Scientist: What part of the target does the binder cover?

Colleague: A mostly helical surface, with hydrophobic side chains lying among glutamates and arginines. The target is a response regulatory domain-containing protein from unclassified Acidobacteriota, possibly just one domain of it. All the structures and outcomes here are computed, and none is measured.

Scientist: The target sequence is: MKTILVVGRDWKFRALLRAQLLEEGYAALGFETLEEAAAQLVFDRKPAALVFDTTDALPGSFQAQLTALAERLPVLIATAADESLDAGRARLLRRPLRIEDVMAELRALLID

The binder is a nanobody, numbered sequentially along its chain, and it starts as: EVQLVESGGGLVQAGGSLRLSCVASGIISNSFLMAWYRQPPGNERDWVATILDTWTLYADSVKGRFTVSRDNAKNTLYLQMNSLEPEDTATYYCWDYDRDIWGQGTLVTVSS

Modelled complex:
Amino acid sequence: MKTILVVGRDWKFRALLRAQLLEEGYAALGFETLEEAAAQLVFDRKPAALVFDTTDALPGSFQAQLTALAERLPVLIATAADESLDAGRARLLRRPLRIEDVMAELRALLID
Amino acid sequence: EVQLVESGGGLVQAGGSLRLSCVASGIISNSFLMAWYRQPPGNERDWVATILDTWTLYADSVKGRFTVSRDNAKNTLYLQMNSLEPEDTATYYCWDYDRDIWGQGTLVTVSS
Repeated sequence: MKTILVVGRDWKFRALLRAQLLEEGYAALGFETLEEAAAQLVFDRKPAALVFDTTDALPGSFQAQLTALAERLPVLIATAADESLDAGRARLLRRPLRIEDVMAELRALLID
Repeated sequence: EVQLVESGGGLVQAGGSLRLSCVASGIISNSFLMAWYRQPPGNERDWVATILDTWTLYADSVKGRFTVSRDNAKNTLYLQMNSLEPEDTATYYCWDYDRDIWGQGTLVTVSS
């Protein structure tokens, strides 16, 4: 069973995405911050992907860590339409978004 | 081939301090996530502290007493342990996420 880490301060986005992931047979762990999600790596060393929602994230607080994570595992970033963000190896999805859009991109990312 | 070697363990009185080192051969300076674990006598290996880039995380039992740090120029991970308690008695291991490797461990004994 593949585990997806779902990270973001918007609890509604996390809840909706986790519910859909569980329905499609993934394990889905939710965290408010990348720091909390990184702590999970000491228990589940190879999650299949991480989804990061930039809503309400402190600007500049996560760029280096996201870049480093994206070099090691698949990362998908859900962000505002006009957000200036260097994704590195991560894939960006810009709002407006439906959960189905996130799932489609996530499935494509997991095939790669 | 990369190897991790812990050192700095020993016998110390309760309330004392020790600084553990984990020296890596090769390219440990490129690792984004490293951690300290400990294995008390007769028990399972428990997570102690993690360093991810500039972020640090601690188990509740050591928070405020232990500090993890890293010197990339020396390829060394440190664990500064203050206010040691007999319950801190364990073999301490360093771990590198990217390579999934462990050191041989260094024994810390805290006497009352």

The first design combines L57F in the binder's CDR2 with Y97E in CDR3. What do the old residues touch, and is the variant predicted to bind more tightly?

Colleague: The starting nanobody has no reliable placement on the target, so neither has a known partner. No, it is predicted to bind less tightly. It adds a ring at one position and trades a ring for an acid at the other, but it can't be placed either, so contacts don't explain the loss.

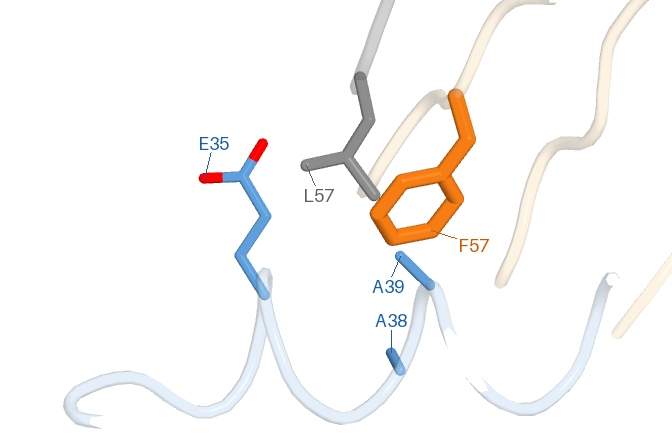
L57F near target E35, A38 and A39, with the old side chain in gray, the new one in orange and target residues in blue. In every panel, a dashed line is a polar contact in that particular model; the description keeps to bonds found in a majority of the models.

Scientist: The start remains the best design so far. What is the expected outcome of D100L, at a CDR3 position with no known partner?

Colleague: Probably diminished binding. A hydrophobic side chain replaces a negative charge, and the nanobody's position stays uncertain.

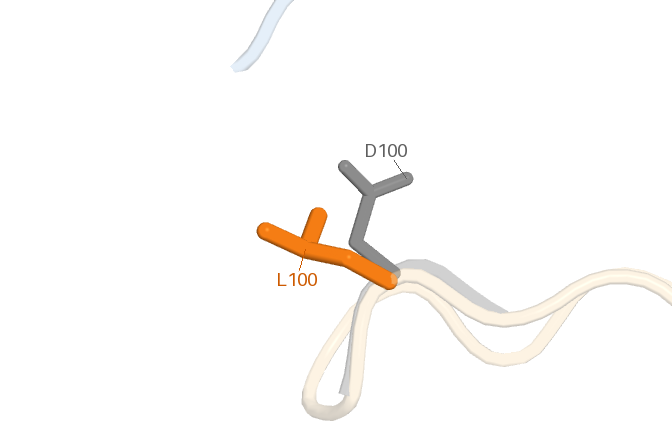
D100L, with the old binder laid onto the new pose and no target residue close enough to draw.

Scientist: What would you expect Y97R to do to the start, where that tyrosine's contacts are unknown?

Colleague: Probably weaken binding. Arginine offers a flexible, positive side chain in place of the ring, but there is no trustworthy pose to show what it meets.

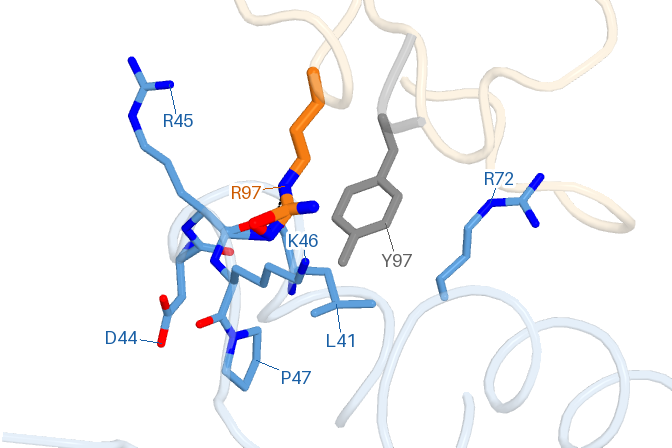
Y97R with target L41, D44, R45, K46, P47 and R72.

Scientist: Next are L57E in CDR2 and D98N in CDR3, again with no established contacts. Does this variant bind more tightly than the start?

Colleague: No, less tightly, by prediction. One loop gains a negative charge and the other loses one. The design remains unplaced, and the two effects can't be separated.

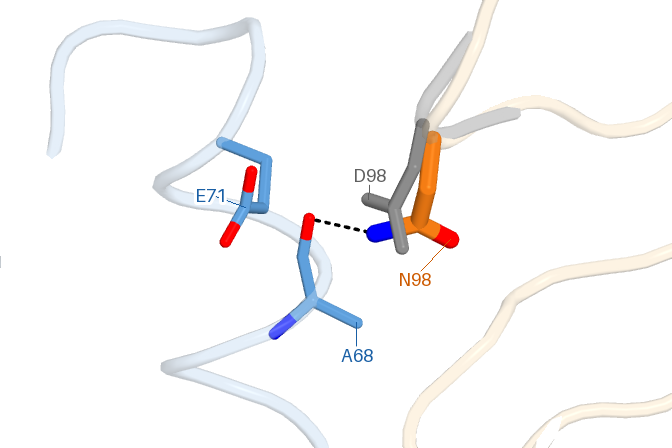
D98N with target A68 and E71, the old binder laid onto the new pose.

Scientist: What is the expected outcome of L57V with Y97R, at those same poorly placed positions?

Colleague: Probably diminished binding, and again no dependable pose. Shortening the leucine to valine doesn't make up for the arginine, which is also unfavorable alone.

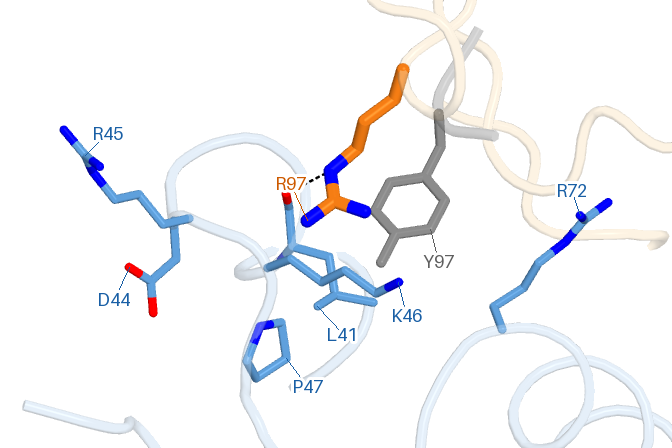
Y97R, from the design with L57V, with target L41, D44, R45, K46, P47 and R72.

Scientist: And what would you expect from Y97R with A35Y? Binder A35 is in CDR1 and has no known partner either.

Colleague: Probably weaker binding. Putting a large ring where a methyl group was leaves the placement unresolved. With Y97R present, the loss can't be pinned on A35Y.

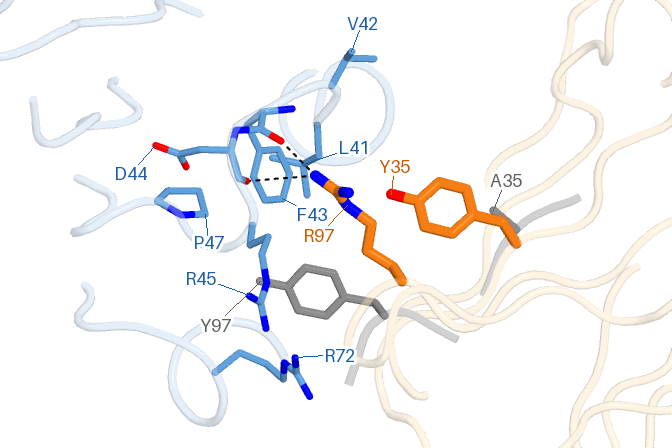
Y97R and A35Y with target L41, V42, F43, D44, R45, P47 and R72.

Scientist: Y97H keeps a ring at that unplaced position. Is it predicted to bind more tightly than the start?

Colleague: No, less tightly. Histidine is smaller and more polar than tyrosine, so perhaps not just any ring will do, though no reliable contacts back that up.

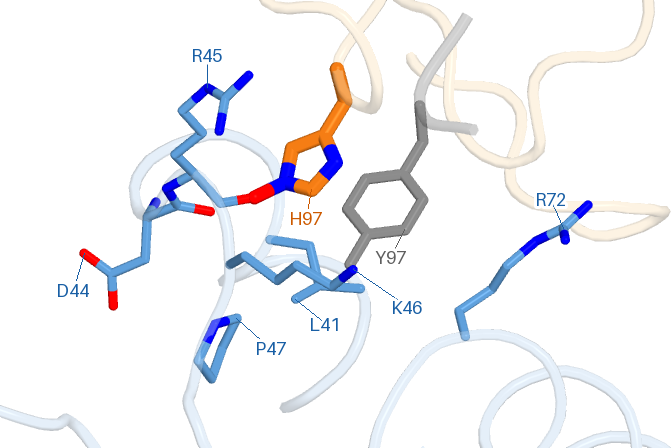
Y97H with target L41, D44, R45, K46, P47 and R72.

Scientist: What is the expected outcome of Y97S and D98L, neighbors in CDR3 whose partners are unknown?

Colleague: Probably diminished binding. The loop gives up both a ring and a charge, and the structure is too uncertain to say which matters.

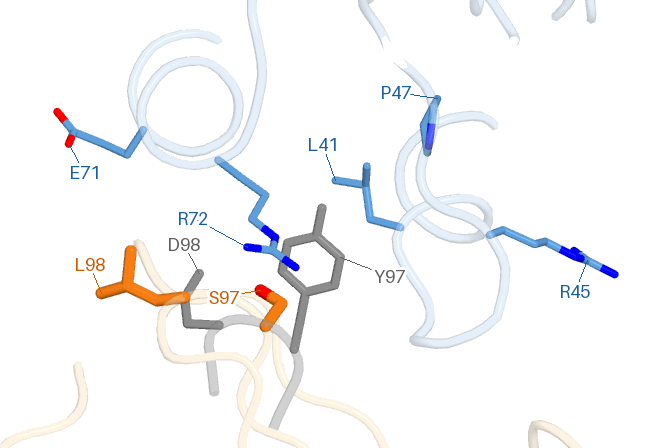
Y97S and D98L with target L41, R45, P47, E71 and R72.

Scientist: W95F and D98E are more conservative, also at CDR3 positions without defined contacts. What would you expect them to do?

Colleague: Probably weaken binding. The aromatic shrinks and the acid lengthens, with no credible pose to explain the result. The start is still the best design so far.

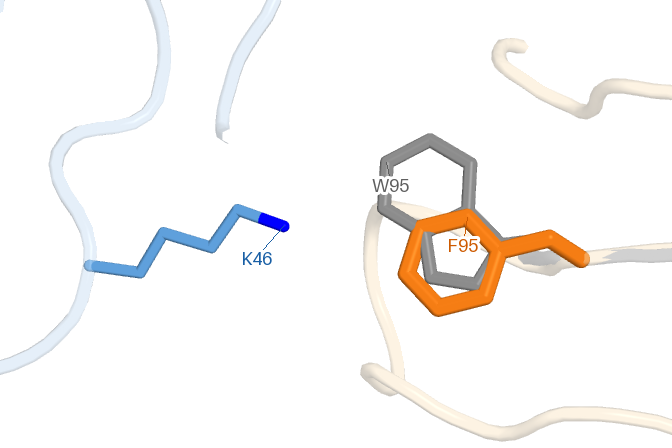
W95F with target K46, the old binder laid onto the new pose.

Scientist: W55F changes a CDR2 tryptophan with no known partner. Does that variant bind more tightly?

Colleague: Yes, it is predicted to bind far more tightly, and the nanobody now has a well-defined position. Binder F55 rests against target E35 and E36. A ring can lie along the carbon portion of glutamate side chains, and the smaller one may fit where tryptophan doesn't. That is an inference, since there is no reliable earlier pose to compare. This becomes the best design so far.

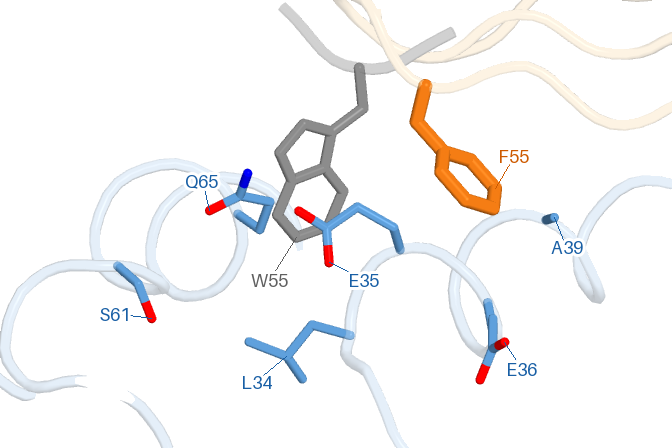
W55F with target L34, E35, E36, A39, S61 and Q65.

Scientist: In that design, binder T50 in CDR2 sits against target A39 and V42. What is the expected outcome of T50Q?

Colleague: Probably diminished binding. Glutamine touches the same residues, but binder F55 loses its contact with target E36. Alanine and valine side chains offer an amide no hydrogen bonds, so it may be a poor match there. Threonine stays.

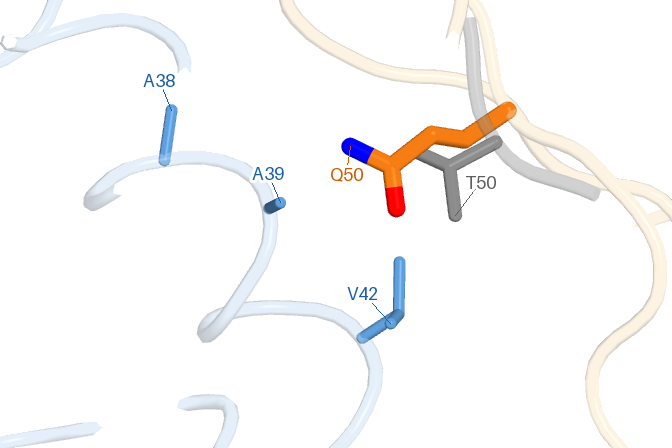
T50Q with target A38, A39 and V42.

Scientist: What would you expect from T50M, replacing the same threonine against A39 and V42?

Colleague: Probably stronger binding. Methionine keeps both contacts. Elsewhere, binder Y97 gains packing against target R72, while binder F32 and L52 lose touch with target A38. Methionine is about as long as glutamine but nonpolar, which suggests that this patch rewards hydrophobic character more than reach. With W55F and T50M, this is the best design so far.

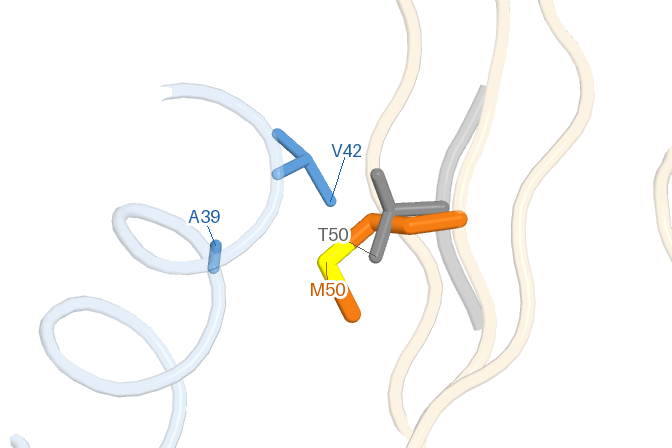
T50M with target A39 and V42.

Scientist: Now L57K and R99Q together. Binder L57 only grazes target A39, and binder R99 in CDR3 only brushes target R45. Is this variant predicted to bind more tightly?

Colleague: Yes, more tightly. K57 forms a salt bridge with target E36, while Q99 makes no lasting contact. The new charge pair could help, and so could removing a positive charge near R45, so this design can't assign the credit. Both swaps are carried forward.

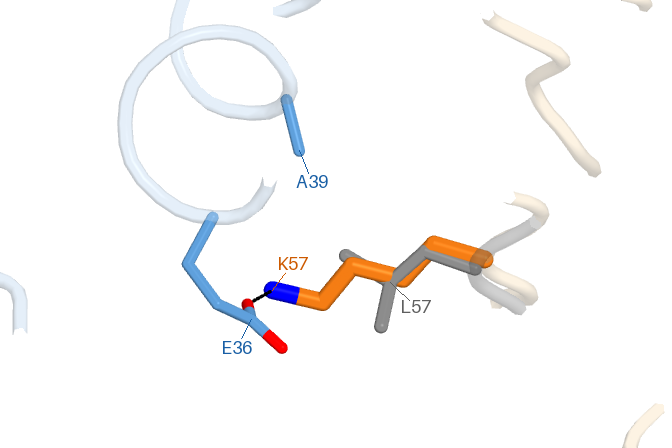
L57K with target E36 and A39.

Scientist: Binder A35 in CDR1 makes only a glancing contact with target V42. What is the expected outcome of A35F?

Colleague: Probably greatly diminished binding, and the nanobody no longer has a reliable placement. A light contact needn't mean spare room. The ring may crowd the interface or disturb the nanobody's own packing, so alanine stays.

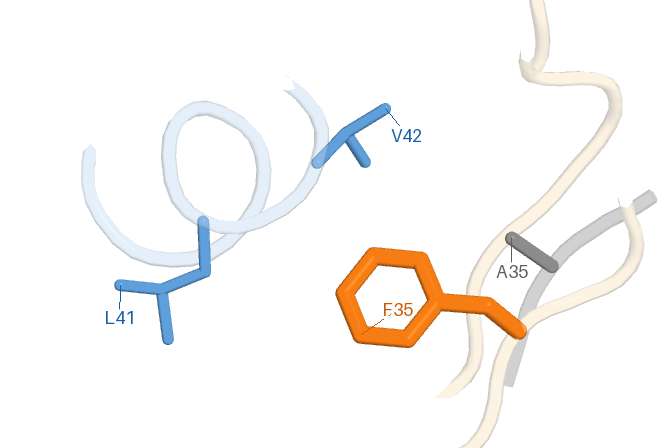
A35F with target L41 and V42.

Scientist: Binder D98 forms a salt bridge with target R72, and its backbone hydrogen-bonds to target R45. What would you expect D98N alone to do to the best design so far?

Colleague: Probably weaken binding a great deal. N98 instead hydrogen-bonds to target E71 and the backbone of A68, and the surrounding contacts shift. Binder F32 leaves target L41 and R72 for Q65, and binder W95 loses target V42. Binder Y97 gains packing against target L69 and a hydrogen bond to its backbone. Asparagine has nearly the shape of aspartate, so the charge probably holds this loop in place, and the new bonds don't compensate. D98 stays.

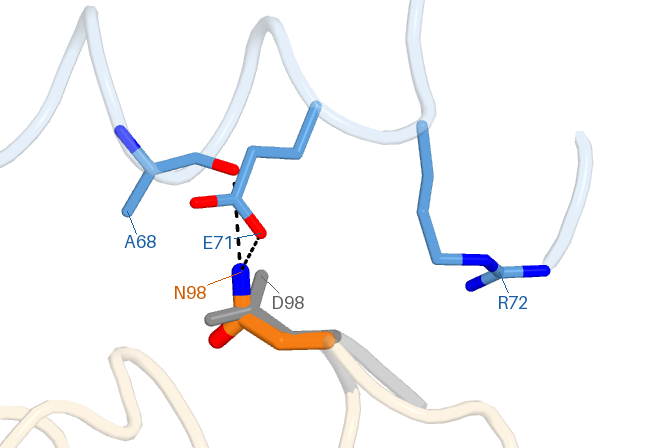
D98N with target A68, E71 and R72, the old binder laid onto the new pose.

Scientist: K57V replaces the lysine paired with target E36. Does it bind more tightly than the best design so far?

Colleague: No, it is predicted to bind far less tightly. Valine only skims target A39, much as leucine did, and the salt bridge is gone. Since Q99 is unchanged, this isolates position 57 and suggests that a long, positive side chain matters there. Lysine stays.

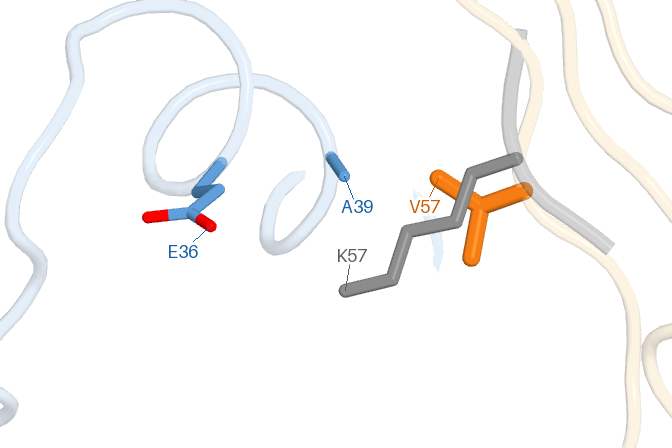
K57V with target E36 and A39.

Scientist: Binder S31 in CDR1 has no persistent contact with the target. What is the expected outcome of S31T?

Colleague: Probably unchanged binding. Threonine makes no steady contact either, so its extra methyl group seems to have little to act on. The swap isn't kept.

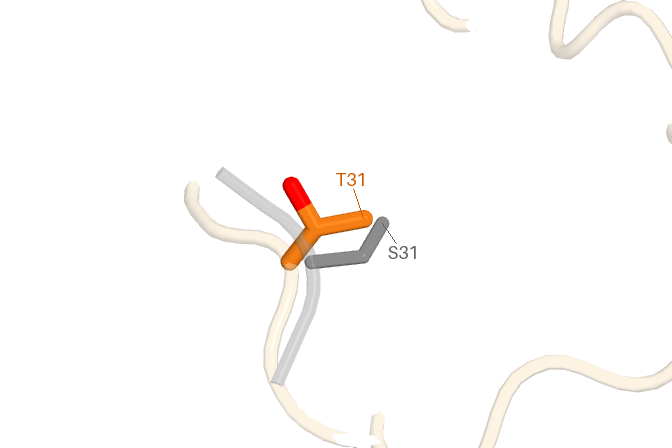
S31T, with no target residue close enough to draw.

Scientist: Binder L33, also in CDR1, lies against target L41. What would you expect L33F to do?

Colleague: Probably weaken binding greatly. The ring touches target V42 as well as L41, but binder F32 loses target L41 and L69, and binder F55 loses target E36. The extra bulk seems to gain a local contact by unseating other parts of the interface. Leucine stays.

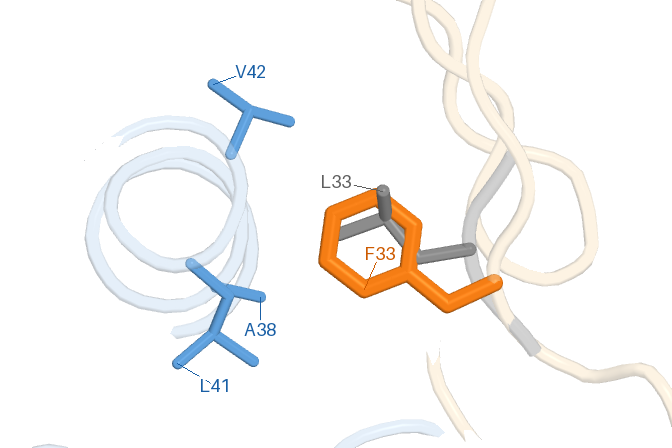
L33F with target A38, L41 and V42.

Scientist: Which design is the best overall?

Colleague: The one carrying T50M, W55F, L57K and R99Q. It is predicted to bind far better than the start, with a confidently modelled interface. Its sequence is: EVQLVESGGGLVQAGGSLRLSCVASGIISNSFLMAWYRQPPGNERDWVAMILDTFTKYADSVKGRFTVSRDNAKNTLYLQMNSLEPEDTATYYCWDYDQDIWGQGTLVTVSS

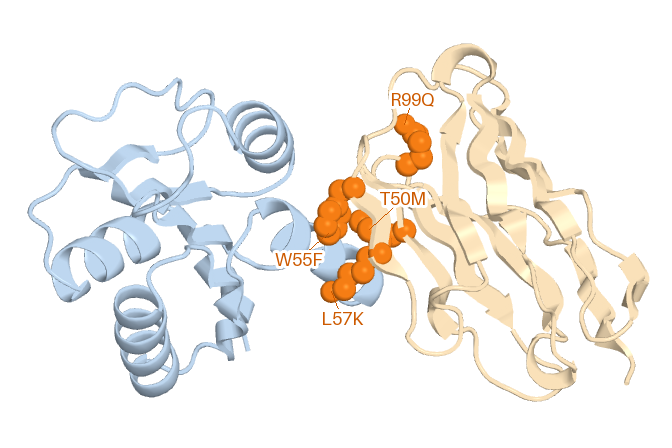
The whole final complex, with the target in pale blue, the binder in pale orange and the side chains that differ from the start as orange spheres.

Scientist: So what does this target want from a binder?

Colleague: The predictions favor a close-fitting hydrophobic center with complementary charges on either side. In the center, binder M50 covers target A39 and V42, and binder L33 meets target L41. Binder F32 spans target L41, A68, L69 and R72. From the framework, W47 lies against target V42 and F43, and Y37 hydrogen-bonds to the backbone of V42. F32, Y37 and W47 are never swapped, so their case rests on contacts alone.

On the acidic side, the predictions favor phenylalanine at binder position 55 against target E35 and E36, and lysine at 57 to pair with E36. On the basic side, they favor acids, with binder D98 pairing with target R72 and binder D100 with target R45. Aromatics sit alongside them. Binder W95 contacts target V42 and R45, while binder Y97 lies against L41, R45 and R72 and makes backbone hydrogen bonds with R45. The swaps at 95, 97 and 100 all come from designs without a reliable pose, so those preferences are less certain.

The predictions argue against phenylalanine's bulk at binder positions 33 and 35, a polar amide at 50, a return to tryptophan at 55, and losing the charge at 57 or 98.